# An antibody Fv against a bacterial anti-sigma factor antagonist

The target, a bacterial anti-sigma factor antagonist: MLNGDSIMEEKQINFTEKDINEVTVMCIKDERLDSRISHLYKQEFVKMKDAGIHDVVVDLSDVDFIDSSGLGSLLLGRRLFTADEGDLRIVGAHEKVSKMFEIAKLDRVFEFFDDLDSAVESFNEADV

The starting Fv: VH: QVQLQQSGTELMRPGASVKISCKAFGYTFTEYPMNWMKQRPGQGLDWIGYINPANGETTNNRKFKGKATLTVDRSSSTAYMELSSLTSEDSAVYYCARLYRSYGGFYYWGQGTLVTVSA VL: DIVLTQSPTYLAVSLGQRATISCRASESLKKGSINRLHWYQQKPGQPPKLLIYRASLLASGIPARFSGSGSRTDFTLTINPVETDDVATYYCQQDLSLPLTFGSGTKLEIK

Co-folded model of the target and the binder:
């Protein structure tokens, strides 16, 4: 059976990225964030960390399913960003996906927002 | 590894002044305000104020106006608090503290400086 | 100034049971969608340690048996299950407005 290792140079995950007021917004376009692709998202978070990015919003609006591997990738990303006093915050998680965070007891770890503007503004804190 | 290291215990007489220090390690000192708290033995915490190390500007709790003066030395990454006209009411542990930027809470604390004022 | 009233002042709880600590603010601590209330643990001879920020979120390194809830003026810190390491004094703190203020504290003991 032929191994397609040379094809691994092509991106196997689908997301968009933009900056709003010095916050990086990653919109995940994969419908399933699971063990098939979670390691690729971990690599993207490491790239962001290495580039000095530490204030991140992940938009899960297009994500229909997440499992423990997918949750683990988000948790790694958050750990990387909090090491620089940043965070990984969530917007757009639908009821089914939000329930998976609750079952994993991560609803007290991640900060969730209903809309993107609120998530971005959450990084603007008091001056003390 | 952010660290705040405070000066040691001060044994003072009424009417004197004392200046305690908080040396910052592991981050760019001028990017974050430095806050000070007072805690009398067995009691809660009072916020004294903060100083912006970049420009030396301060915001003080009115309860400590005329009592506490906050300054910095940027070259040594050190914040100072001077307490004047000491009385027994000034006997307390004093802490410097800095926010964790994205949390909004005081994550980094000095170890505390005990000031004891006695006749 | 915003007053934070904690109850109870003293709390004795059996190992393995639930401890519940209340903090009530004299005015709403909500700015937008964010409740500006934080919880700290303090053991004798140590500085306070941040447990919970923004009412409900765990600070780095804090075990999940600590949880925060509440909104606007009424907030709760829950420790479940209580362990011997939890013997300490607990403070709430607000940063909605200056001056920053702390609650008067709740001392937790094992009975």
């Amino acid at each position: 059976m032929l191994n397609g290792d040379s094809i691994m140079e092509e991106k196997q995950i689908n997301f968009t990225e933009k900056d709003i007021n010095e916050v990086t917004v990653m919109c995940i376009k994969d419908e399933r964030l699971d063990s098939r692709i979670s390691h690729l998202y971990k690599q993207e978070f490491v790239k962001m960390k290495d580039a000095g990015i530490h204030d991140v919003v992940v938009d899960l609006s297009d994500v229909d399913f997440i499992d423990s591997s997918g949750l683990g990738s988000l948790l790694l990303g958050r750990r990387l960003f909090t090491a620089d006093e940043g965070d990984l915050r969530i917007v757009g998680a639908h009821e089914k996906v939000s329930k998976m965070f609750e079952i994993a007891k991560l609803d007290r770890v991640f900060e969730f927002f209903d809309d993107l503007d609120s998530a971005v503004e959450s990084f603007n804190e008091a001056d003390v | 590894q952010v660290q705040l290291q405070q000066s040691g215990t001060e044994l003072m007489r009424p009417g004197a002044s004392v200046k305690i220090s908080c040396k910052a390690f592991g981050y760019t000192f001028t990017e974050y305000p430095m806050n000070w708290m007072k805690q009398r033995p067995g009691q809660g915490l009072d916020w004294i104020g903060y100083i912006n190390p970049a420009n030396g500007e301060t915001t003080n709790n009115r309860k400590f106006k005329g009592k506490a003066t906050l300054t910095v030395d940027r070259s040594s990454s050190t914040a100072y608090m001077e307490l004047s006209s000491l009385t027994s009411e000034d006997s307390a542990v004093y802490y410097c503290a800095r926010l964790y930027r994205s949390y909004g809470g005081f994550y980094y604390w000095g170890q505390g400086t005990l000031v004891t004022v006695s006749a | 100034d915003i007053v934070l009233t904690q109850s109870p002042t003293y709390l004795a709880v059996s190992l393995g049971q639930r401890a519940t600590i209340s903090c009530r603010a004299s005015e709403s601590l909500k700015k937008g969608s964010i409740n500006r209330l934080h919880w700290y643990q303090q053991k004798p001879g140590q500085p306070p340690k941040l447990l919970i920020y923004r009412a409900s979120l765990l600070a780095s390194g804090i075990p999940a048996r600590f949880s925060g809830s509440g909104s606007r003026t009424d907030f709760t810190l829950t420790i479940n299950p209580v362990e011997t390491d939890d013997v300490a004094t607990y403070y709430c703190q607000q940063d909605l407005s200056l001056p920053l203020t702390f609650g008067s504290g709740t001392k937790l003991e094992i009975k």

Heavy- and light-chain residues carry the prefixes H: and L:, and target residues carry none. Numbering runs sequentially along each chain and follows no antibody scheme. All structures here are computer models, and every effect on binding is predicted from them, not measured.

The site is largely polar. CDR-H3 lies against the target's E85–G86 loop and reaches H54, D55, T82 and R89. The light chain meets R78, R108, E111, S122 and E125, while residues from both chains gather around V128, the target's last residue. Each variant is compared with the parent, the best design up to that point.

1. H:S102Y changes a CDR-H3 serine that packs against G86 and hydrogen-bonds with the backbones of E85 and G86 and, through its own backbone, with R89. Predicted affinity is much lower, and the variant has no reliable pose. The loops approach closely here, so there is probably too little room for an aromatic ring.

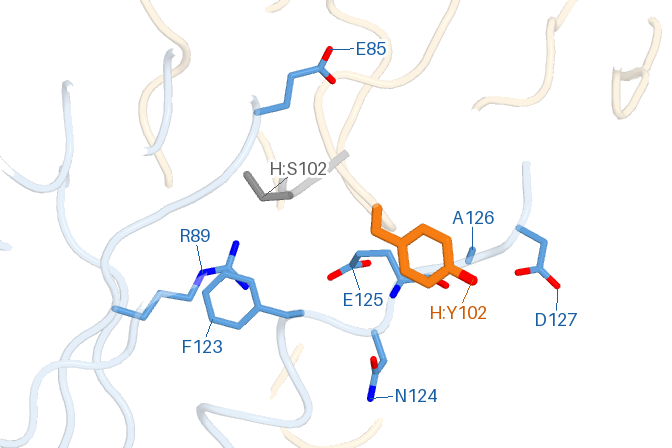
H:S102Y near E85, R89 and F123–D127, with the variant laid onto the parent's pose; close-ups show the old side chain in gray, the new one in orange and target residues in blue. Here and below, any dashes link polar atoms that lie close in one sampled model; a bond that most other predictions lack is treated as absent in the text.

2. H:Y100R replaces a CDR-H3 tyrosine that hydrogen-bonds to the T82 backbone and packs against T82 and E85. The mutation is predicted to strengthen binding, and this variant becomes the parent. Arginine keeps the hydrogen bond and the packing on E85, although H:R101 stops packing on E85 and H:S102 loses one bond to its backbone. A positive charge may suit this acidic loop, but no new salt bridge appears.

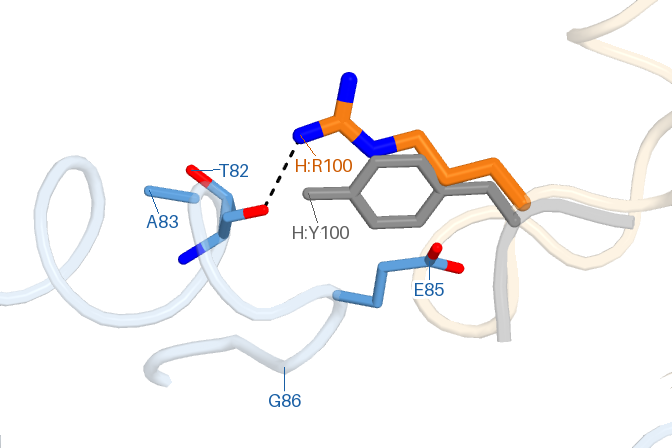
H:Y100R with T82, A83, E85 and G86.

3. L:Y53E alters a framework tyrosine that hydrogen-bonds to R78. Predicted affinity decreases sharply, and the complex cannot be modelled with confidence. Glutamate could in principle pair with arginine, but it may be too short to replace the tyrosine, leaving a charge poorly solvated in the interface.

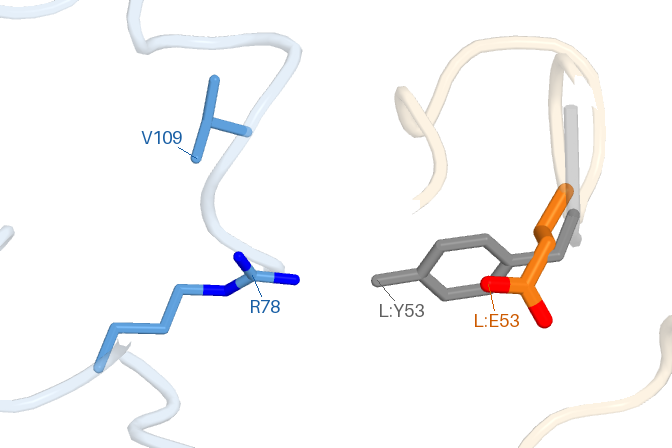
L:Y53E with R78 and V109.

4. L:Y53N puts a neutral amide in place of the same tyrosine and its bond to R78. Predicted affinity is lower. Asparagine makes no steady target contact, and H:Y103 bonds to R78 instead. Together, the two substitutions suggest that the ring's reach and bulk matter, beyond simply having a polar group.

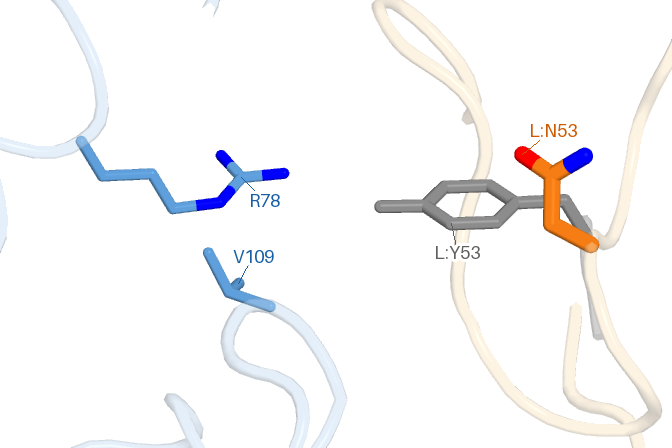
L:Y53N with R78 and V109.

5. L:L57V shortens a CDR-L2 leucine that packs against R108 and E111 in the parent. This is predicted to weaken binding greatly, and no dependable pose emerges. Long charged side chains have nonpolar stems that leucine can rest on, and valine may fall short of them.

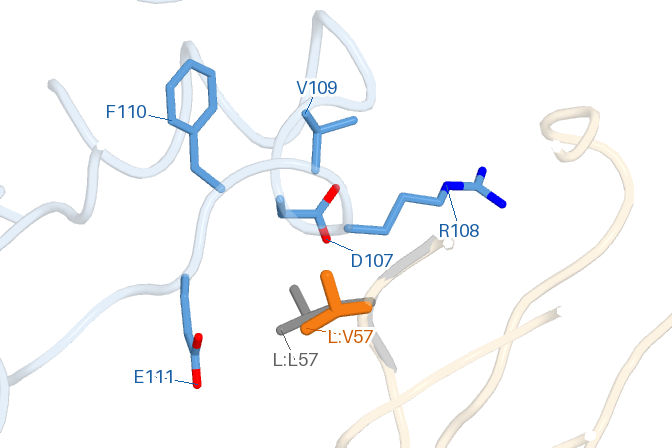
L:L57V near D107–E111, with the variant laid onto the parent's pose.

6. H:Y50R exchanges a CDR-H2 tyrosine that packs against V128. Predicted affinity is far lower. Arginine hydrogen-bonds to the V128 backbone, and the pose shifts. V128 loses its packing with H:P33 and H:L99 and touches L:L98 instead. The new bond apparently fails to make up for the rearrangement.

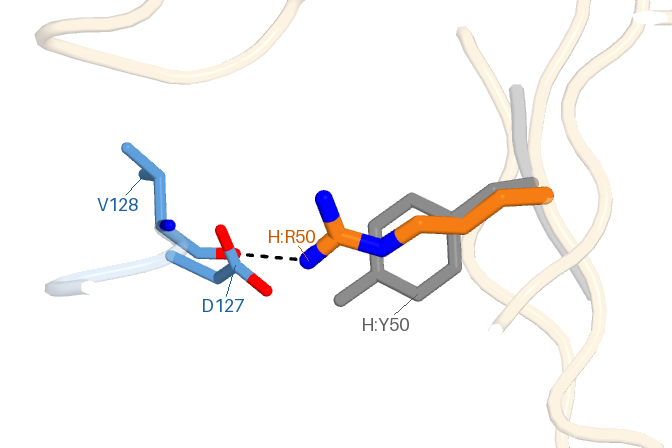
H:Y50R with D127 and V128.

7. H:Y50K substitutes lysine for that tyrosine beside V128. Predicted affinity is about the same, and the parent is retained. Lysine also bonds to the V128 backbone, with the same exchange of H:P33 and H:L99 packing for L:L98. Positive charge alone therefore cannot explain the arginine result. The slimmer lysine may fit without moving the whole complex, though the contacts do not settle this.

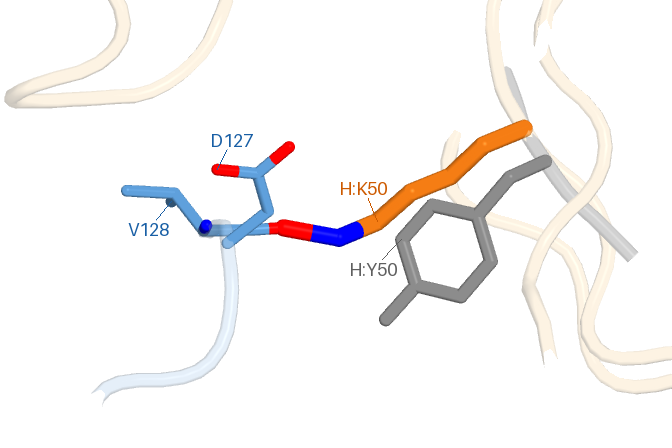
H:Y50K with D127 and V128.

8. H:P33F enlarges a CDR-H1 proline that packs against V128. Predicted affinity decreases steeply, and the binder's placement becomes uncertain. Phenylalanine may crowd the valine, or the loop may depend on proline's rigidity.

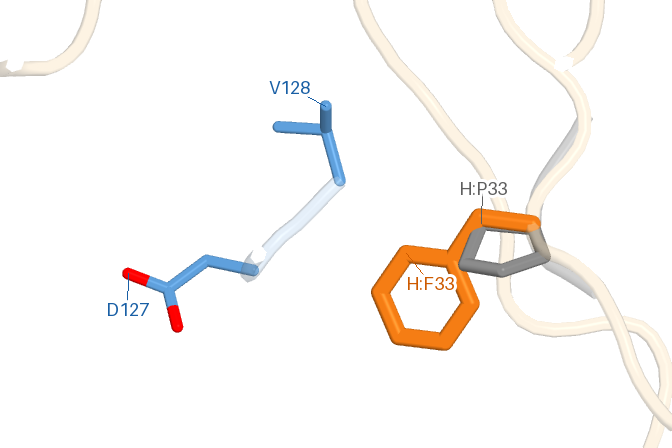
H:P33F near D127 and V128, with the variant laid onto the parent's pose.

9. H:R101H changes a CDR-H3 arginine that forms a salt bridge with D55, a hydrogen bond to H54 and backbone-mediated bonds with E85. The variant is predicted to weaken binding severely and has no trustworthy pose. Histidine is shorter and mostly neutral, so it probably cannot link these residues as arginine does.

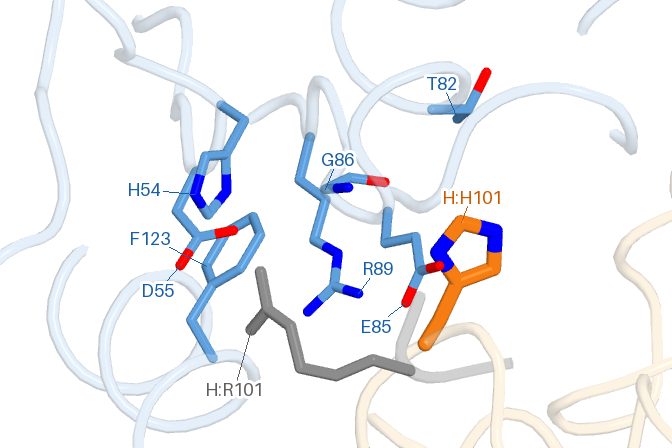
H:R101H with H54, D55, T82, E85, G86, R89 and F123.

10. L:R54F replaces a CDR-L2 arginine that forms a salt bridge with E111 but also lies near the like charge of R89. Predicted affinity is much lower, with no confidently placed complex. Any relief from repulsion seems to be outweighed by losing the ion pair and putting a nonpolar ring among charges.

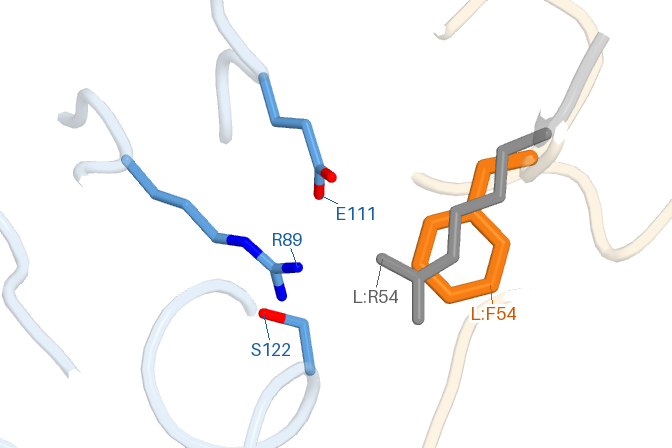
L:R54F with R89, E111 and S122.

11. H:L99I moves the branch point of a CDR-H3 side chain that packs against V128. Predicted affinity increases, and the variant, which also carries H:Y100R, becomes the parent. Isoleucine itself only grazes E85 and V128. The new contacts lie elsewhere: H:Y32 hydrogen-bonds to E85, and L:R54 gains a salt bridge with E125. The benefit is probably indirect, with branching near the backbone adjusting how the loop sits.

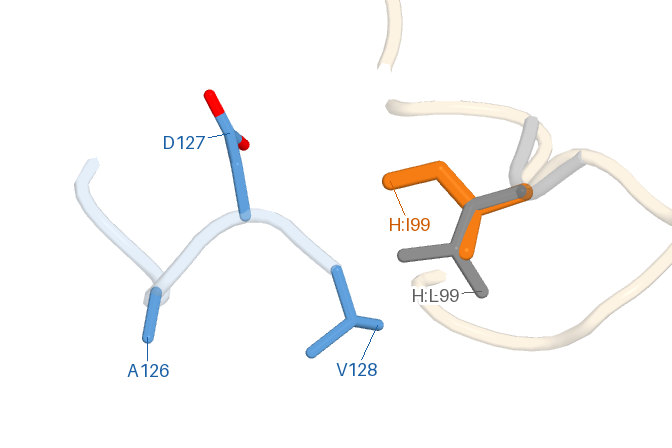
H:L99I with A126, D127 and V128.

12. H:S102P alters the serine that pairs backbone to backbone with E85, bonds to and packs against G86, and bonds to R89. Predicted affinity is far lower. Proline packs against G86, D87, R89 and F123 and keeps the R89 bond, but loses those to E85 and G86. H:R101 trades its H54 bond for one to the F123 backbone, while L:I34 loses contact with F113 and L:R54 with the S122 backbone. Proline has neither a backbone NH nor a hydroxyl, and extra packing apparently cannot replace those donors.

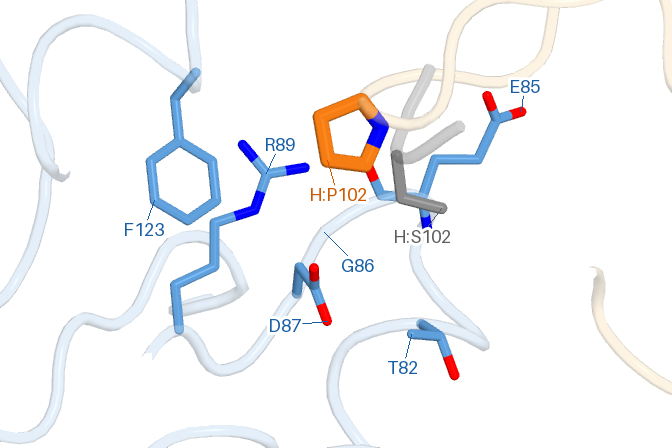
H:S102P with T82, E85, G86, D87, R89 and F123.

13. H:N35Y changes a CDR-H1 asparagine that, in the current parent, hydrogen-bonds to the V128 backbone. The mutation is predicted to weaken binding. Tyrosine finds no lasting target contact, and V128 leaves H:P33, H:Y50 and L:L100 for L:L98. The larger ring probably displaces the target's tail from its pocket.

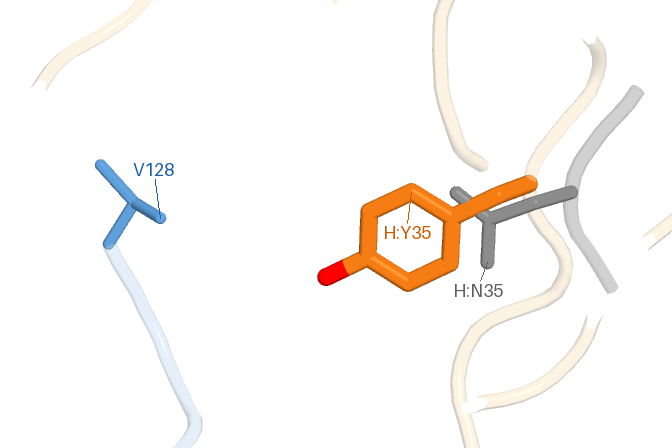
H:N35Y with V128.

14. L:L57I swaps the leucine packed against R108 and E111 for its isomer. Predicted affinity decreases. Isoleucine keeps the E111 contact but loses R108. Like valine, it branches close to the backbone, which suggests that leucine's shape is what lets it cover both residues.

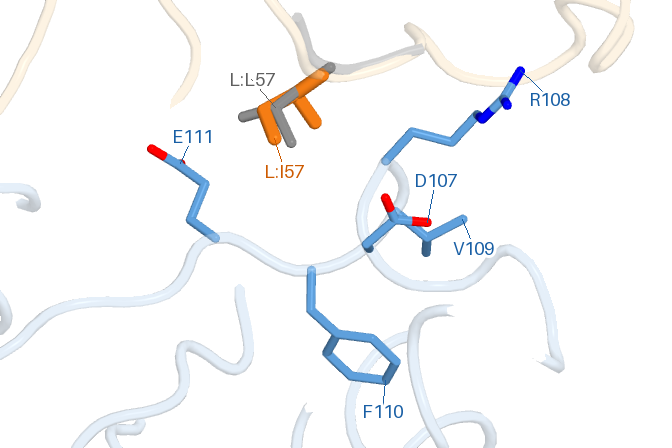
L:L57I with D107–E111.

15. H:P33F again replaces the proline against V128, now in the parent carrying H:L99I. Predicted affinity is lower, by a smaller margin than before. Phenylalanine does pack against V128 this time, so the contacts do not explain the loss. Proline's compactness or its restraint of the loop remains a plausible reason.

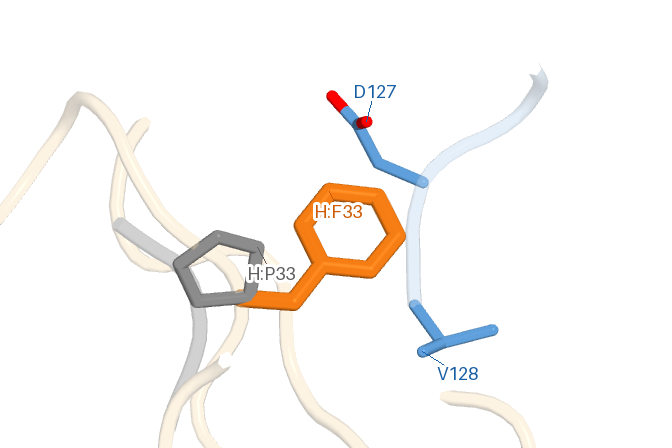
H:P33F with D127 and V128.

The best design carries H:L99I and H:Y100R. Its predicted affinity is much higher than that of the starting Fv, and its interface is modelled with moderate confidence.

The final sequence: VH: QVQLQQSGTELMRPGASVKISCKAFGYTFTEYPMNWMKQRPGQGLDWIGYINPANGETTNNRKFKGKATLTVDRSSSTAYMELSSLTSEDSAVYYCARIRRSYGGFYYWGQGTLVTVSA VL: DIVLTQSPTYLAVSLGQRATISCRASESLKKGSINRLHWYQQKPGQPPKLLIYRASLLASGIPARFSGSGSRTDFTLTINPVETDDVATYYCQQDLSLPLTFGSGTKLEIK

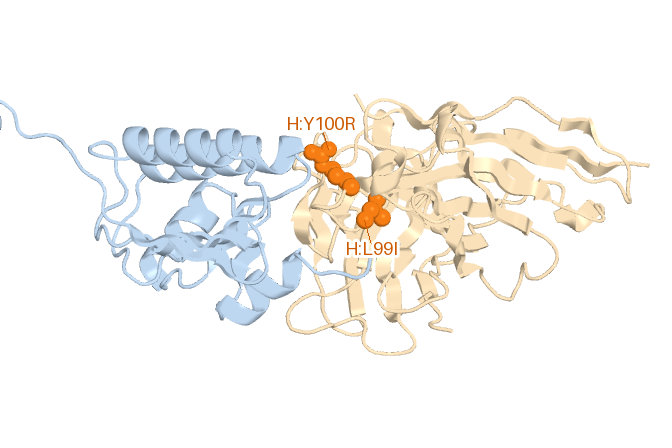
The final complex, with the target in pale blue, the binder in pale orange and the side chains that differ from the start as orange spheres.

Against this target, the predictions favor a CDR-H3 that fits closely along the E85–G86 loop. That means isoleucine at H:99, arginine at H:100 beside T82 and E85, arginine at H:101 for D55 and H54, and a small serine at H:102 with its backbone NH available. H:R98 and H:Y32 add polar contacts to E85, although neither is varied here.

On the light chain, they favor the reach of L:Y53 toward R78, the charge of L:R54 for E111 and E125, and the shape of L:L57 across R108 and E111. Around V128 they favor compact H:P33 and H:N35, with tyrosine or lysine at H:50. The changes to avoid are bulky rings at H:33, H:35 or H:102, proline at H:102, arginine at H:50, short polar residues at L:53, valine or isoleucine at L:57, and loss of the salt-bridging arginines at H:101 and L:54.